The target was a DUF2185 domain-containing protein from Bacteroidota.

Target sequence: MNKKNFQEPLDTAVITTKYIVFGNSPILYVFHDEDGVWQFHGPEENINEDDAAIIRLDEMIKIDDSILSVSDLPVGWQAMRKDIYSDWRIVSPY

Starting minibinder: MKRRYKFRLDDGIRVEIELIDSKDGTAYFRIKEIEHEGKKFYVDDEVSLDLSPSESSEEIWEEFIKLLEEKVDEILEKLR

All structures and effects described here were predicted by computation, and none was measured in an experiment.

The first candidate carried Y5→S in the binder's first strand, where the tyrosine lay against target I15 and Q39 and hydrogen-bonded to target D33. Predicted binding was weaker, and the starting design was kept. The complex could no longer be modelled reliably. Serine was probably too small to cover the hydrophobic surface around target I15.

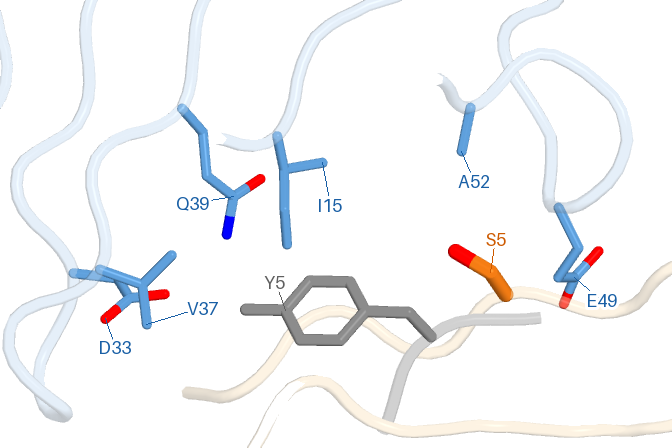
Y5→S near target I15, D33, V37 and Q39, with the old side chain in gray, the new one in orange and target residues in blue. Each close-up shows one of several predicted models, with close polar atoms joined by dashes; some don't hold up in repeat predictions, and the text doesn't count them.

S22→F replaced a serine in the second strand that touched target T12 and hydrogen-bonded to the backbone of target A13. Computed binding went down, and the substitution was dropped. No dependable binding arrangement emerged. Phenylalanine is much bulkier and has no hydroxyl, so either crowding or the missing hydrogen bond could have been responsible.

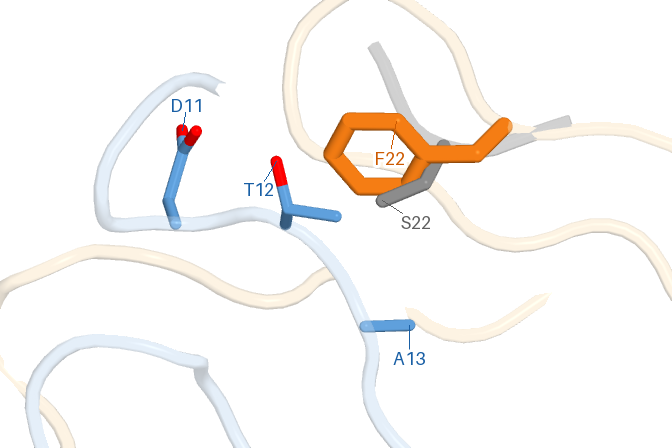
S22→F beside target D11, T12 and A13.

L51→H/E58→S changed a loop and a helix position. Binder L51 rested on target A13 and R56, with a backbone hydrogen bond to the latter, while binder E58 leaned on target F22. This candidate had weaker predicted binding and was set aside. Its placement on the target was uncertain. A more polar residue at 51 and a shorter one at 58 may each have cost nonpolar contact, but their effects could not be separated.

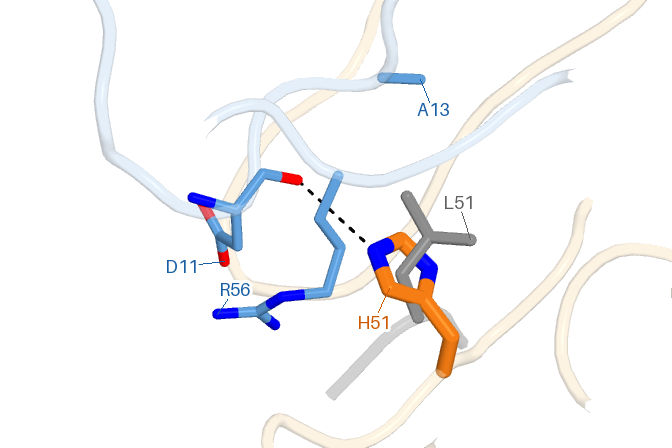
L51→H with target D11, A13 and R56.

Next came R3→H/I60→L. Binder R3, in the N-terminal loop, hydrogen-bonded through its backbone to target D35, and helix residue I60 sat against target I55 and R56. Computed binding hardly moved, so the starting design stayed. The histidine kept the backbone bond and also touched D35, while the leucine reached only R56. A backbone hydrogen bond to that arginine passed from binder S54 to S52. These small gains and losses may have balanced.

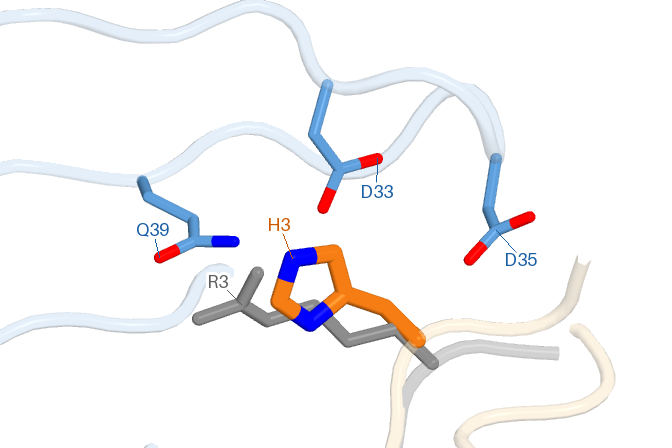
R3→H near target D33, D35 and Q39.

S22→A returned to the serine that touched target T12 and bonded to the backbone of target A13. Predicted binding was weaker, and the serine was retained. As with phenylalanine, the model found no reliable complex. Alanine could hardly have crowded the site, so the likeliest shared cause was loss of the hydroxyl and its hydrogen bond.

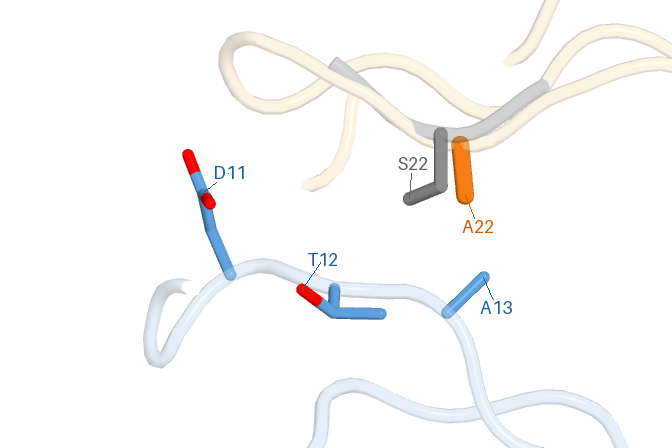
S22→A beside target D11, T12 and A13.

W61→H altered a helix residue whose large ring spread over target K18, F22, A52, A53 and I54. Computed binding went up, making this the best design so far. The histidine kept contact with F22 and A53 and formed a hydrogen bond to the backbone of I54. Nearby, the backbones of binder S52 and P53 bonded to target R56 in place of S54, and binder S57 gained a hydrogen bond to target E59. The smaller ring probably let the helix settle differently, trading nonpolar coverage for well-placed polar contacts.

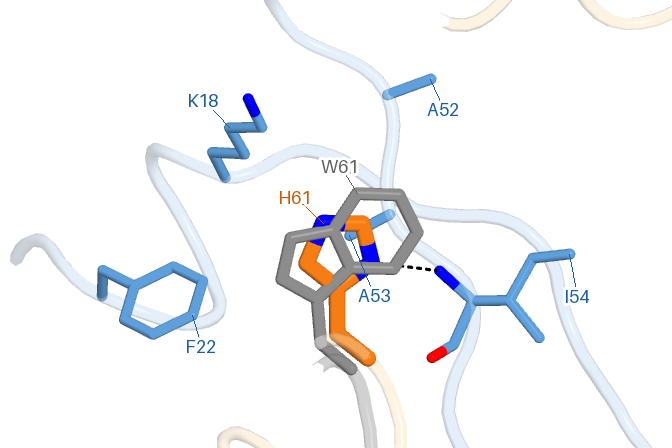
W61→H among target K18, F22, A52, A53 and I54.

On that background, E63→N changed a helix residue with no consistent contact with the target. Predicted binding was essentially unchanged, and the substitution was not kept. The asparagine also stayed clear of the target, which probably explained why removing the charge mattered so little.

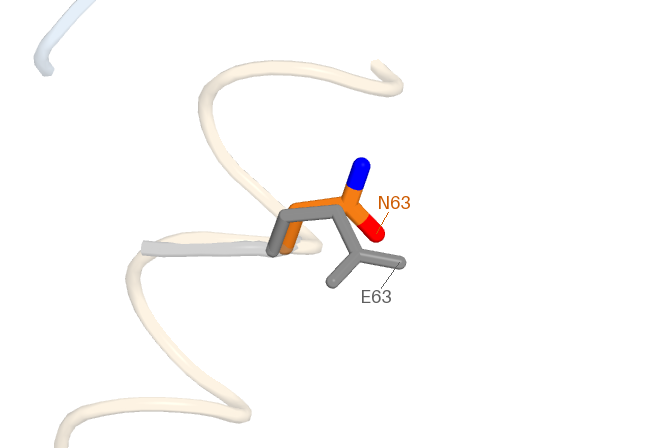
E63→N, with no target residue close enough to be drawn.

F64→Y added a hydroxyl to a helix side chain that rested on target I54. Computed binding stayed about level, and phenylalanine remained. The tyrosine still met I54, although binder H61 lost its hydrogen bond to that residue's backbone. The shared six-membered ring seemed to supply the useful contact, with no net benefit from the hydroxyl.

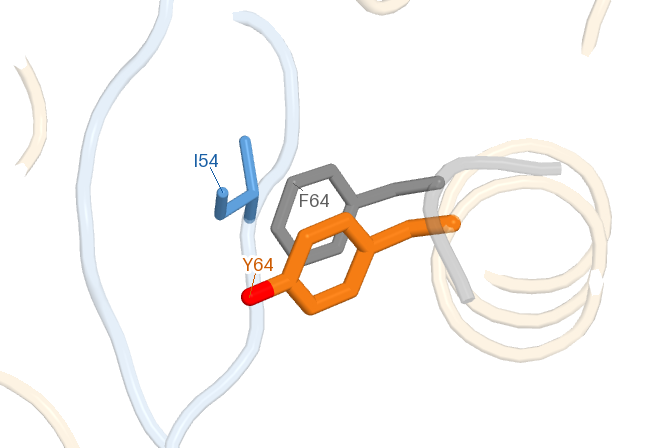
F64→Y against target I54.

In R8→Y/E55→T, the first-strand arginine had touched target D50 and formed a salt bridge with it, while the loop glutamate only grazed target R56 and E59. The candidate showed no clear change in predicted binding and was not adopted. The tyrosine hydrogen-bonded to the backbone of target E49, touched target D51 and bonded to it through its own backbone. The threonine made no lasting contact. Binder K6 lost its contact with E49, and binder S52 and P53 lost their bonds to R56, so the new interactions may only have offset the losses.

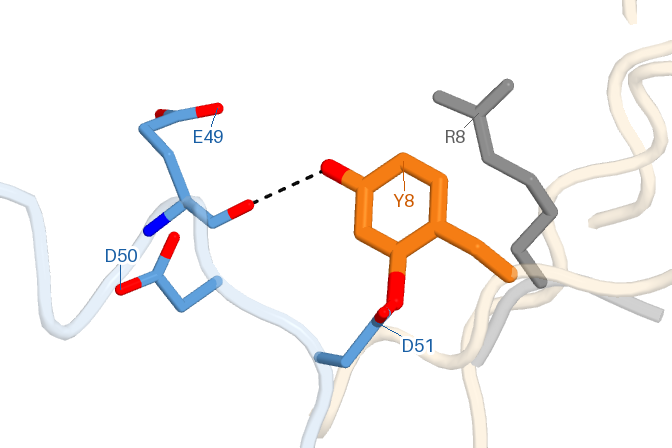
R8→Y near target E49, D50 and D51.

M1→R replaced the binder's first residue, which only brushed target D35. Predicted binding was stronger, and the candidate became the best design so far. The arginine was just as marginally in touch with D35, so direct contacts did not explain the gain. A general attraction to the acidic patch around target D33 and D35 was one possibility.

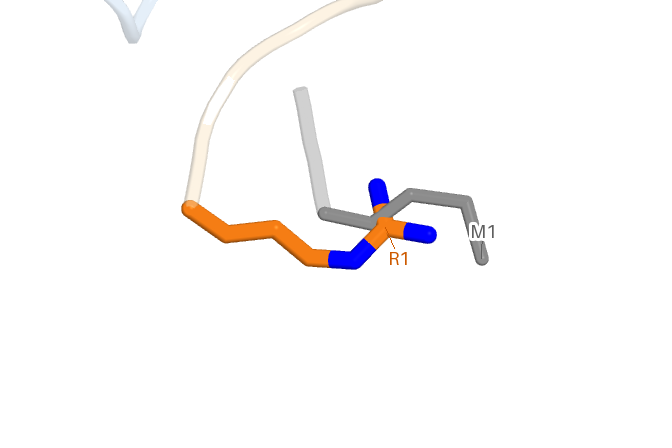
M1→R, with no target residue near enough to be shown.

K2→W/Y5→L/S57→G was then tried. In the N-terminal loop, binder K2 scarcely reached target D35. Binder Y5 by now lay against target I15, D35, V37 and Q39 and hydrogen-bonded to target D33 and D35. In the helix, binder S57 touched target I55 and hydrogen-bonded to target E59. Computed binding went up, and all three substitutions were carried forward.

The N-terminal contacts were rearranged. The tryptophan nestled among target I15, T17, H41, I47, D51 and A52, with a backbone hydrogen bond to target Q39. The leucine met target I15 and I54, and the glycine bonded to E59 through its backbone. Binder R1 now touched target F31 and formed a salt bridge with D33, and binder K6 made a backbone-to-backbone hydrogen bond with target D50. Binder R3 lost its links to D33 and D35, and binder F7 left target A53. Burial of the tryptophan was a plausible source of the gain, but no substitution was tested alone. Unlike the earlier serine, leucine preserved hydrophobic bulk at position 5.

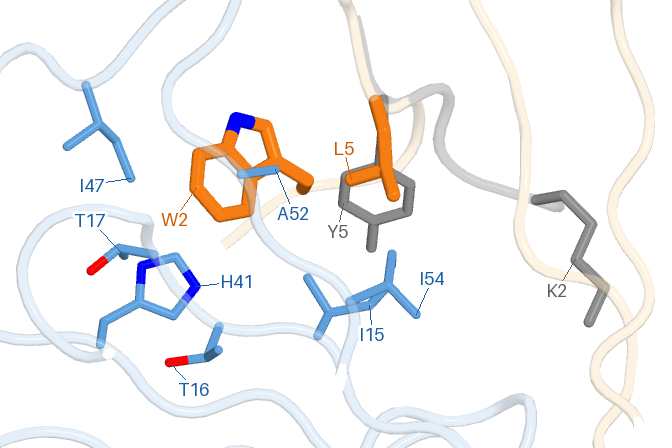
K2→W/Y5→L near target I15, T17, H41, I47, A52 and I54, with the old binder superimposed on the new pose.

I60→M changed a helix residue that at this stage touched only target R56. The result was stronger predicted binding, and the methionine was kept. It extended across target I55, R56 and E59. Binder S22 picked up contact with target T12, and binder P53 rested on R56, although P53 and E55 lost their backbone bonds to that arginine. A long, unbranched side chain probably followed this surface better than isoleucine or the leucine tried earlier alongside R3→H.

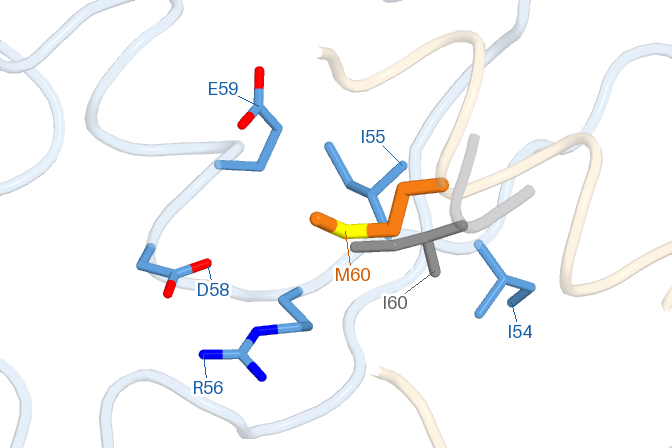
I60→M with target I55, R56 and E59.

R1→E/R8→I replaced two arginines. Binder R1 touched target F31, D33 and Q39 and formed a salt bridge with D33. Binder R8 lay on target D50 and bonded to it through the backbone. Computed binding went down, and both arginines were retained. The glutamate touched only F31, whereas the isoleucine preserved the D50 contacts and added target E49. The lost salt bridge was a likely cause, though both substitutions made the binder less positive next to acidic target residues.

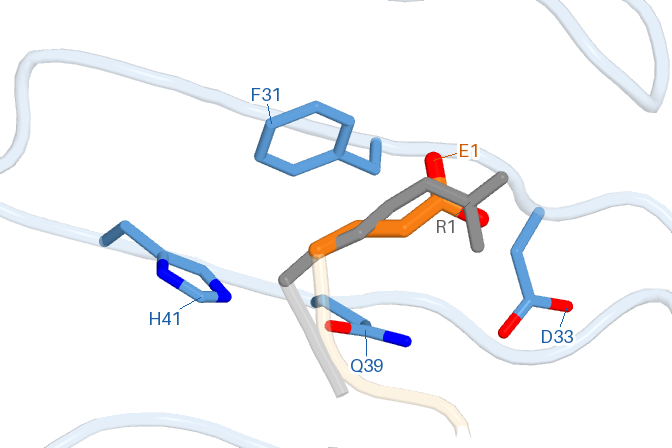
R1→E near target F31, D33, Q39 and H41.

F64→W enlarged the helix ring that sat on target I54. Predicted binding was weaker, so the candidate was discarded. The tryptophan touched the same residue, and the contacts offered no explanation. Since tyrosine had been tolerated, the wider double ring may have fitted less comfortably.

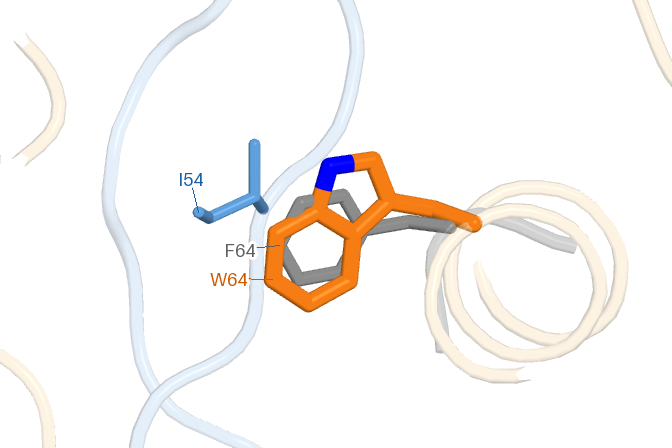
F64→W against target I54.

K6→R exchanged a first-strand lysine that touched target E49 and shared a backbone-to-backbone hydrogen bond with target D50. There was little difference in computed binding, and lysine stayed. Arginine reproduced both interactions, as might be expected of another long, positive side chain on the same backbone.

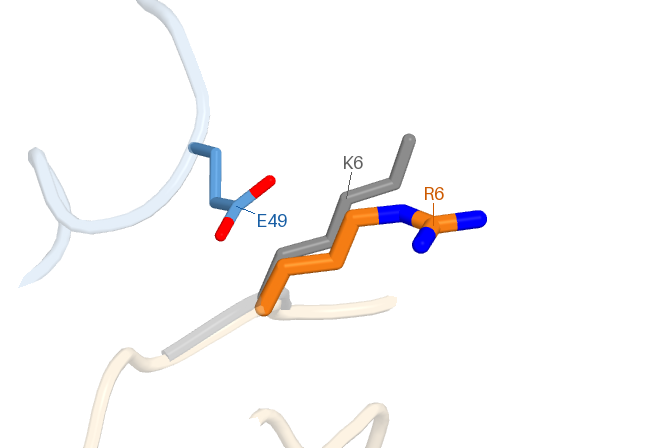
K6→R beside target E49.

D24→N/K32→H combined a loop position that only skimmed target D11 with a third-strand position that had no regular target contact. Computed binding went up, and this became the best design so far. Neither new residue gained a contact that would account for it. Removing a negative charge near D11 may have eased repulsion, but a contribution from the histidine could not be excluded.

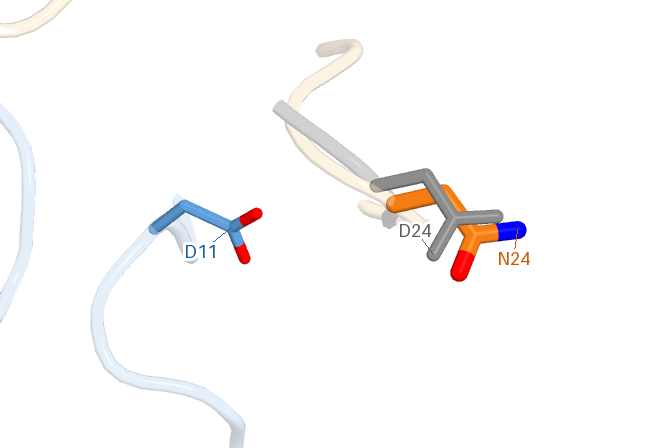
D24→N near target D11.

N24→H revisited that loop position, where the asparagine had only glancing contact with target D11. Predicted binding held steady, and asparagine was kept. Histidine was equally peripheral, consistent with a site that accepted either largely uncharged polar residue.

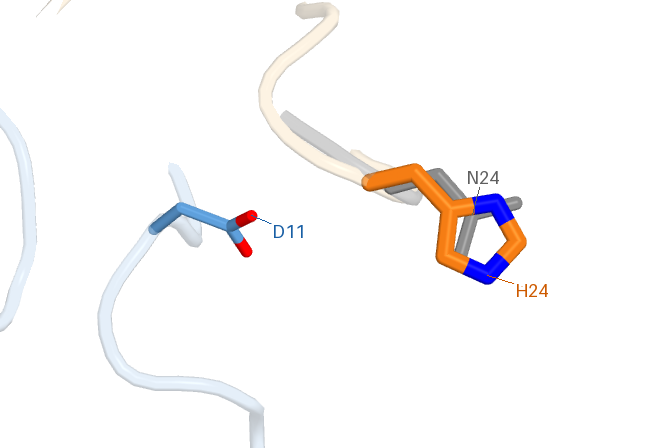
N24→H near target D11.

Y28→F removed the hydroxyl from a third-strand residue that made no persistent contact with the target. Computed binding was much the same, and the substitution was not taken up. The phenylalanine also lay outside the interface, so the hydroxyl probably had little to contribute.

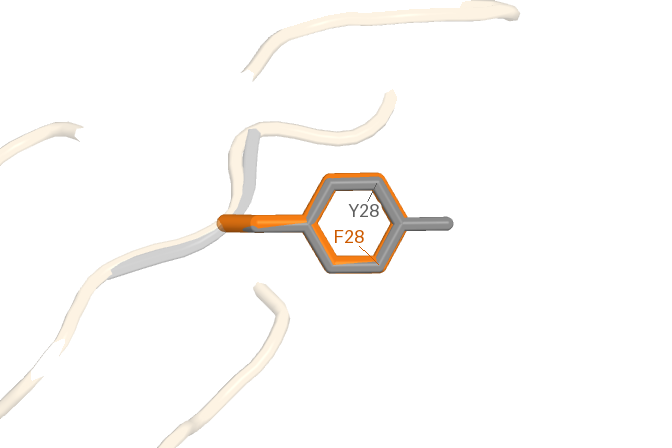
Y28→F, with no target residue within drawing distance.

The best design overall carried M1→R/K2→W/Y5→L/D24→N/K32→H/S57→G/I60→M/W61→H. Its predicted binding was far stronger than that of the starting design, and its interface was modelled with confidence.

Final minibinder: RWRRLKFRLDDGIRVEIELIDSKNGTAYFRIHEIEHEGKKFYVDDEVSLDLSPSESGEEMHEEFIKLLEEKVDEILEKLR

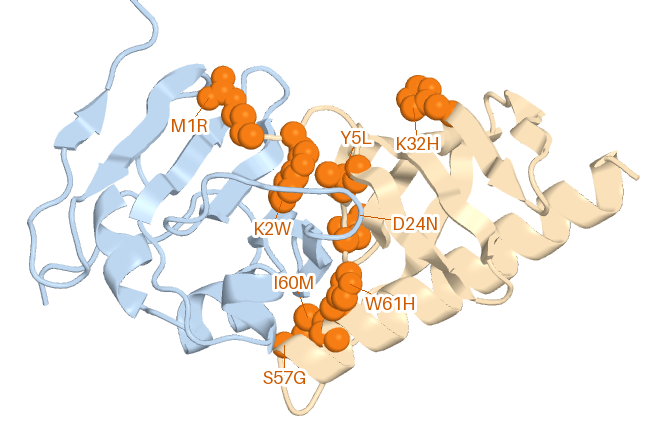
The whole final complex, with the target in pale blue, the binder in pale orange and the side chains that differ from the start as orange spheres.

Taken together, the predictions favored a binder that covered the target's hydrophobic strand surface around I15, A52 and I54. Binder W2 filled the site between target I15, H41 and I47, while binder L5, F7, L19, F29, L51 and F64 supplied nonpolar side chains across the neighboring surface. On the helix, they favored a flexible methionine at binder position 60 over target I55, R56 and E59, and a compact histidine at 61 able to bond to the backbone of target I54.

Among the polar contacts, the predictions favored serine at binder position 22 for its hydrogen bond to the backbone of target A13. The best design also placed positive side chains by acidic target residues, with binder R1 at D33 and binder K6 and R14 at E49, and left position 24 uncharged near target D11. The changes to avoid were removing the hydroxyl at 22, shrinking position 5 to serine and enlarging 64 to tryptophan, along with the paired substitutions L51→H/E58→S and R1→E/R8→I.